Q: What chemical problem does this site pose for a binder?

A: The target, methylated-DNA--protein-cysteine methyltransferase from Coriobacteriales, presents several arginines alongside a phenylalanine and a helical patch of glycines and alanines. A binder has to accommodate long, charged side chains while fitting against very small ones. All structures and effects described here are computed predictions, and real binding may differ.

Q: Here is the target: MMYSTYEPTLIAPLVLGSEDGTSLCACQFTSGRDAAKFCWDGAERSDQAPVFCQARSWLDRYFAGEAPDPTRLCLAPRGTTFQQAVWEALLTIPYGQTVTYGWVARRVSDMRGSRTSPRAVGGAVGANPIGIIVPCHRVVGADGSLTGFGGGIKAKVALLEHEGVALTGLTVPTRGTAL

And here is the starting minibinder, of 94 residues: SEEELEEAMDQFFEHIQNFLDEAEKYGLSRKEALRVLEKFEKFMNGEISEEEFFEYLDSVSPEASKFFRRLLEKYGEYRKKFRKEFKEFLRELQ

A model of the two together, with the target as the first chain:
């Protein structure tokens, strides 16, 4: 396992992970519950690995206000076949738009030919190892709720505002210090 | 906290969905895996005992038995809180 970092001004630093130096398996928030998602102790820091140079270039464009195509990166997230289907569905959410967990469940069901529960989708969205690039921040509750984001509510709001999403119909919970 | 309960619930149902989707790894068809889930619901509702559920499961799939034992080790304390959502989850799959 190799890693590097990316330090945007908009949100807390990100940790980039790769198993082979050519495909990205992690883009982890250092805020919220995701801060403990992977243990990087014993991983080799490799700032010059091609995968990390490519990921940082993609993130530079994203944070500059562009909508770079995430499929231009070689992504290899680890997960179950269900998780993989959910993350593939997330990649289809356009920049600057939000969808509900129900929408994702319907898309996964269409892709797989079998019914999928929105409740199960929530777990897979939260397990997304490649934040921002696989756009889990674009998924909201049916009531407009912004909860359930592993990078923390502040990061989710910041990313959505950065993309030009109107927040007027979305709700920010008033409970918990992670807000 | 309520946020911790919701997160545990999401993770619990993701595990159940994975069990169903990967049923062949347990030597089960999808239909057989759904029957296991219906039996698990009866256990969660108190209609059958933990012993009865695992006796059934050990006879059908020892690997599924291992899966449900781990699931209960992690989420068993939430069993009563998850009952209503589990019923709805099964309805959504049928």
């Amino acid at each position: 396992m190799m890693y590097s970092t990316y330090e945007p001004t908009l949100i807390a630093p990100l940790v980039l992970g790769s198993e082979d130096g050519t495909s990205l398996c992690a883009c982890q928030f250092t805020s919220g519950r995701d801060a403990a998602k992977f243990c990087w102790d014993g991983a080799e820091r490799s700032d010059q690995a091609p995968v990390f140079c490519q990921a940082r270039s993609w993130l530079d464009r994203y944070f500059a206000g562009e909508a770079p195509d995430p499929t231009r990166l070689c992504l290899a997230p680890r997960g179950t076949t269900f998780q993989q289907a959910v993350w593939e569905a997330l990649l289809t959410i356009p920049y600057g738009q939000t969808v509900t967990y129900g929408w994702v469940a319907r898309r996964v069901s269409d892709m797989r030919g079998s019914r999928t529960s929105p409740r199960a989708v929530g777990g897979a969205v939260g397990a997304n190892p490649i934040g921002i690039i696989v756009p889990c921040h674009r998924v909201v509750g049916a009531d407009g709720s912004l909860t359930g984001f592993g990078g923390g509510i502040k990061a989710k709001v910041a990313l959505l505002e950065h993309e030009g999403v109107a927040l007027t119909g979305l709700t920010v919970p008033t409970r918990g210090t992670a807000l | 906290s309520e946020e911790e309960l919701e997160e545990a619930m999401d993770q619990f149902f993701e595990h159940i969905q994975n069990f169903l989707d990967e049923a062949e790894k347990y030597g089960l068809s999808r239909k057989e895996a759904l029957r296991v889930l219906e039996k698990f619901e009866k256990f969660m509702n108190g209609e059958i005992s933990e012993e009865e559920f695992f006796e059934y499961l050990d006879s059908v799939s020892p690997e599924a038995s291992k899966f449900f034992r781990r699931l209960l080790e992690k989420y068993g304390e939430y069993r009563k809180k998850f009952r209503k959502e589990f019923k709805e989850f099964l309805r959504e799959l049928q």

In the binder's first helix, N18 hydrogen-bonds to target T80. Could N to A at position 18 weaken the interaction?

A: Unlikely; predicted binding stays similar, so the starting design remains the current lead. Alanine still touches T80, and a new hydrogen bond from binder E22 to the backbone of target T81 may offset the lost one.

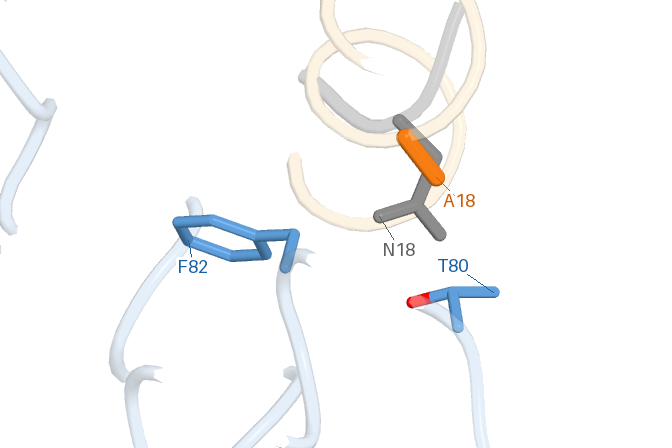
N to A at position 18 near target T80 and F82, with the old side chain gray, the new one orange and target residues blue. Each close-up shows one of several predicted models, with close polar atoms joined by dashes; the discussion ignores those that don't recur across predictions.

Q: Binder E14 lies against target F82, Q83, G123 and A124, hydrogen-bonding to Q83. How does binding shift, if at all, with E to Q at position 14?

A: It is predicted to shift downward. The mutant has no reliable modelled placement, so contacts cannot explain why.

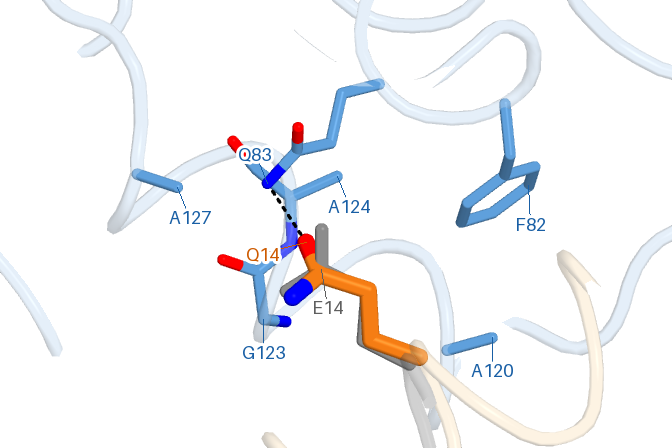
E to Q at position 14, with target F82, Q83, G123 and A124.

Q: Binder K66, in the fourth helix, has no steady target contact. What does K to E at position 66 do to affinity?

A: Predicted affinity falls sharply, and no dependable binding arrangement emerges. The charge reversal might disturb the binder itself, but that is conjecture.

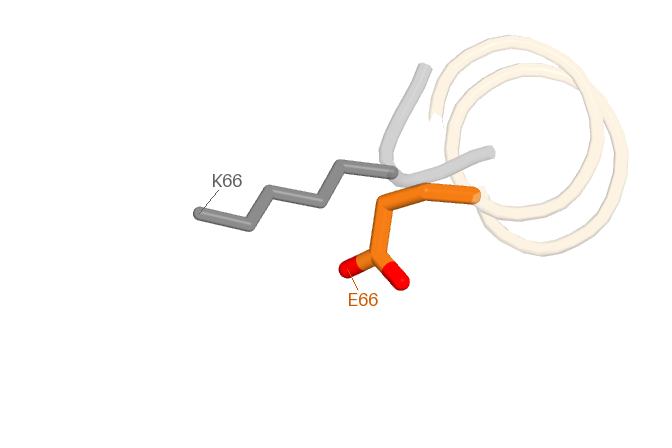
K to E at position 66, with no target residue close enough to draw.

Q: Binder I16, in the first helix, also lacks a steady contact. How would you rate I to L at position 16?

A: Most likely beneficial, by the prediction, and this mutant becomes the current lead. Leucine makes no steady contact either. It generally suits helices better than beta-branched isoleucine, so it may stabilize this one.

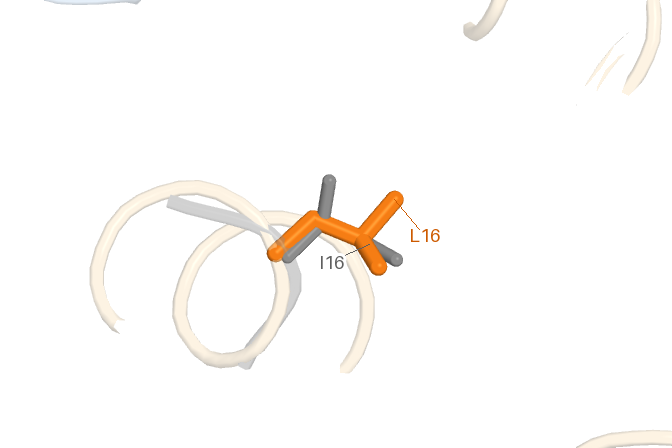
I to L at position 16, with no target residue nearby.

Q: Binder L93, near the chain's end, rests on target R115 and T116. Does the mutant with L to Q at position 93 bind less well than the current lead?

A: No, it is expected to bind about as well, and leucine stays. Glutamine only grazes target R115, T116 and S117, while binder N18 gains contact with target F82. Leucine's packing here seems dispensable.

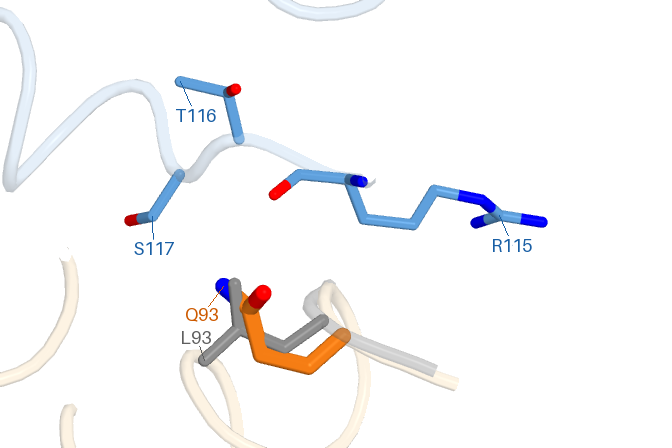
L to Q at position 93, with target R115, T116 and S117.

Q: Binder E6, early in the first helix, forms a salt bridge with target R119. Could E to L at position 6 weaken the interaction?

A: Unlikely; computed binding is similar, and the current lead stands. Leucine finds no steady partner, and binder M9 and E85 also let go of R119. New contacts from binder N18 to target F82, including a hydrogen bond to its backbone, may compensate.

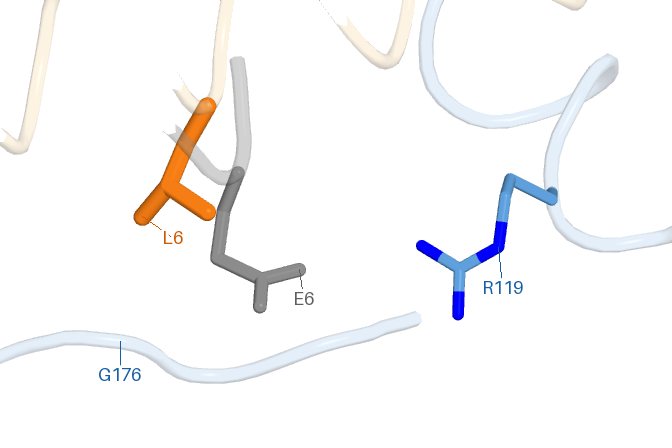
E to L at position 6, with target R119 and G176.

Q: Binder F89, in the fourth helix, sits against target S117. Does binding shift with F to G at position 89?

A: The prediction shifts downward. Glycine scarcely reaches S117, and binder E85 loses its salt bridge to target R119. Removing the ring probably costs packing, and glycine may loosen the helix.

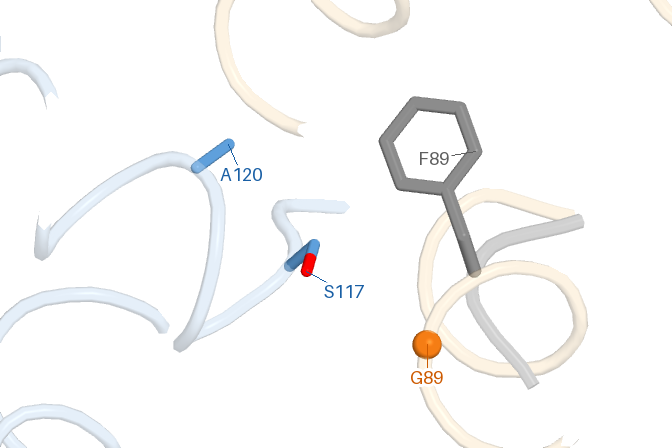
F to G at position 89, with target S117 and A120.

Q: Binder D10 forms a salt bridge with target R119 and touches target G122. How does D to N at position 10 affect affinity?

A: Predicted affinity increases, and the mutation joins L16 in the current lead. Asparagine hydrogen-bonds to R119 and still touches G122, although binder E85 loses its bridge to R119. With binder E6 already pairing with that arginine, a neutral partner may suit it better than another acid.

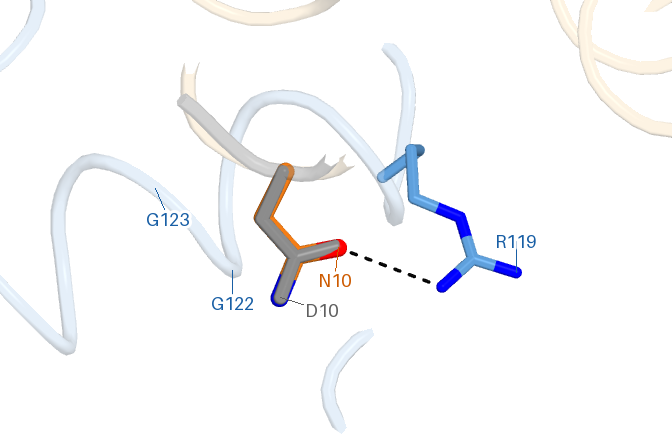
D to N at position 10, with target R119, G122 and G123.

Q: Binder E92 has a backbone hydrogen bond with target R115, hydrogen-bonds to target S117 and touches target P118. How do you rate E to N at position 92?

A: Most likely harmful, according to the prediction. Asparagine keeps the R115 and P118 contacts but loses the bond to S117, perhaps because it is too short.

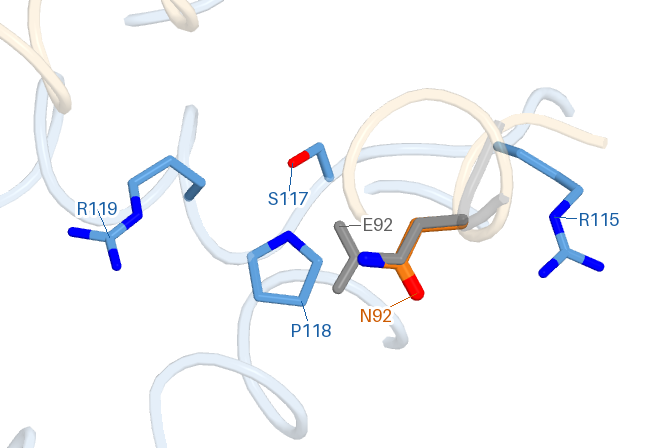
E to N at position 92, with target R115, S117, P118 and R119.

Q: Binder N10 now bonds to target R119 and rests on target G122. Is binding poorer with N to A at position 10?

A: Yes, it is expected to be poorer. Alanine merely brushes these residues, and binder E6 and M9 lose R119 too. Asparagine's hydrogen bond may hold the arginine in place for its neighbours.

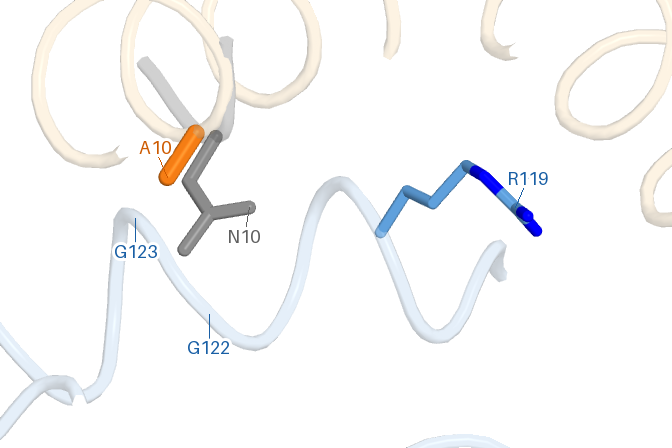
N to A at position 10, with target R119, G122 and G123.

Q: Binder E85, in the fourth helix, now only skims target R119. Could E to K at position 85 weaken the interaction?

A: Yes, weakening is predicted. Lysine puts a positive charge close to R119, so repulsion is the likely cause.

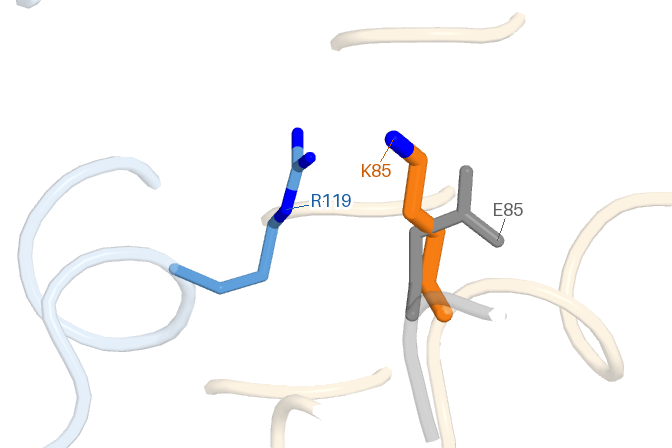
E to K at position 85, with target R119.

Q: In the current lead, binder E14 touches target F82, Q83, A120, G123 and A124, hydrogen-bonding to Q83 and the A124 backbone. How does binding shift, if at all, with E to Q at position 14 in this setting?

A: Predicted binding again shifts downward. Glutamine keeps all those contacts, which suggests that the negative charge itself matters on this arginine-rich surface.

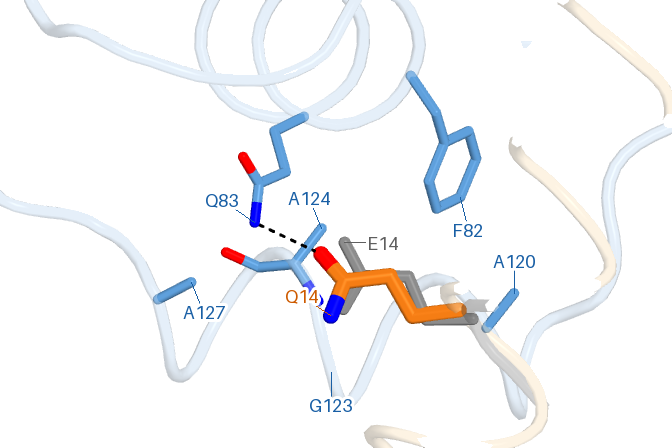
E to Q at position 14, with target F82, Q83, A120, G123 and A124.

Q: Binder L20, in the first helix, makes no lasting target contact. What is the effect of L to A at position 20 on affinity?

A: Computed affinity increases, making this mutant the current lead. Alanine has no steady contact either, but binder E92 and L93 now settle against target S117, with L93 leaving target R115 and T116. The smaller side chain may let the binder's helices sit differently.

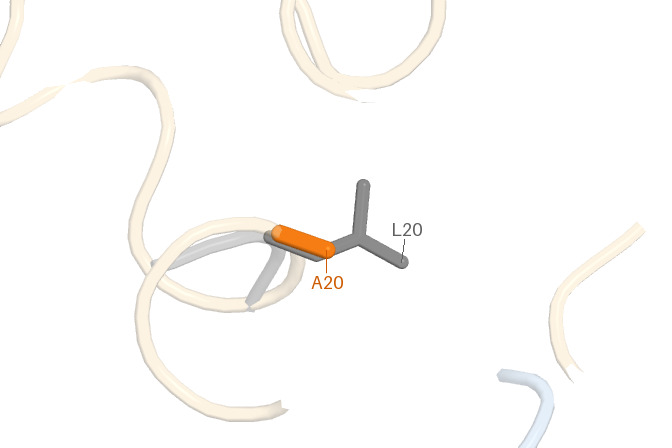
L to A at position 20, with no target residue within drawing range.

Q: Next door, binder D21 forms a salt bridge with target R112. How would you rate D to M at position 21?

A: Very harmful, in the prediction. The bridge disappears, methionine hardly reaches target S114, and the binder shifts on the target. That charge pair probably anchors this end of the helix.

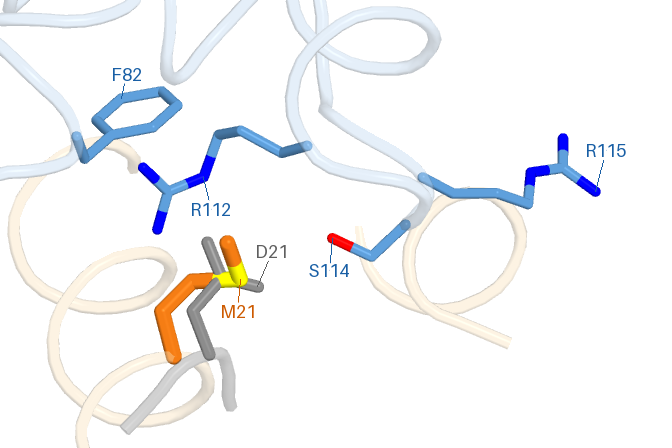
D to M at position 21, with target F82, R112, S114 and R115.

Q: Binder N10 still engages target R119 and G122. Does the mutant with N to S at position 10 bind less well than the current lead?

A: Yes, modelled binding is weaker. Serine makes only glancing contacts, and binder E6 and M9 lose R119, as with alanine. Polarity without enough reach seems insufficient.

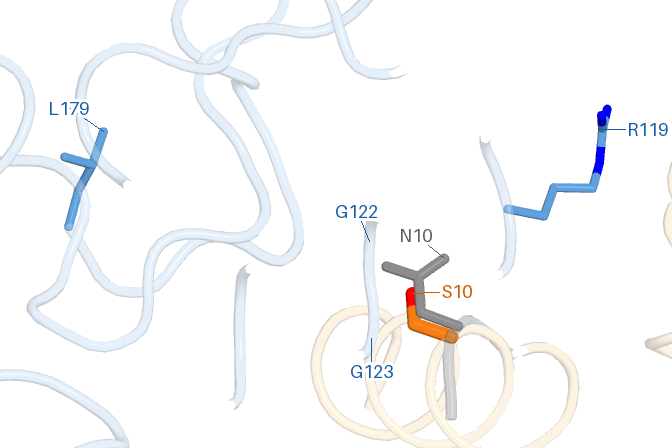
N to S at position 10, with target R119, G122, G123 and L179.

Q: Which design comes out best overall?

A: The one combining I to L at position 16, D to N at position 10 and L to A at position 20. It is predicted to bind far better than the start, with a confidently modelled interface.

Its sequence is: SEEELEEAMNQFFEHLQNFADEAEKYGLSRKEALRVLEKFEKFMNGEISEEEFFEYLDSVSPEASKFFRRLLEKYGEYRKKFRKEFKEFLRELQ

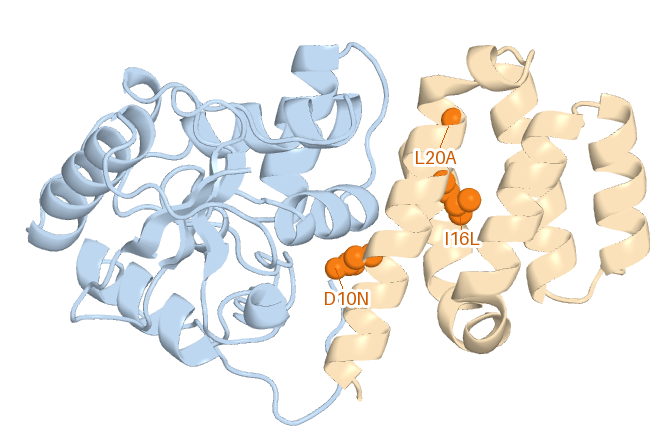
The final complex, with the target pale blue, the binder pale orange and side chains that differ from the start as orange spheres.

Q: What does this target want from a binder?

A: Along the binder's first helix, the predictions favor asparagine at 10 to hydrogen-bond with target R119, glutamate at 14 against target F82, Q83 and A124, and aspartate at 21 to pair with target R112. On the fourth helix, they favor bulky F89 and hydrogen-bonding E92 at target S117. Away from direct contact, they prefer leucine at 16 and alanine at 20, while binder positions 6, 18 and 93 each tolerate the one substitution tried.

They argue against small side chains at binder positions 10 and 89, removing the acids at 14, 21 and 92, reversing the charge at 66, and placing a positive charge at 85, beside target R119.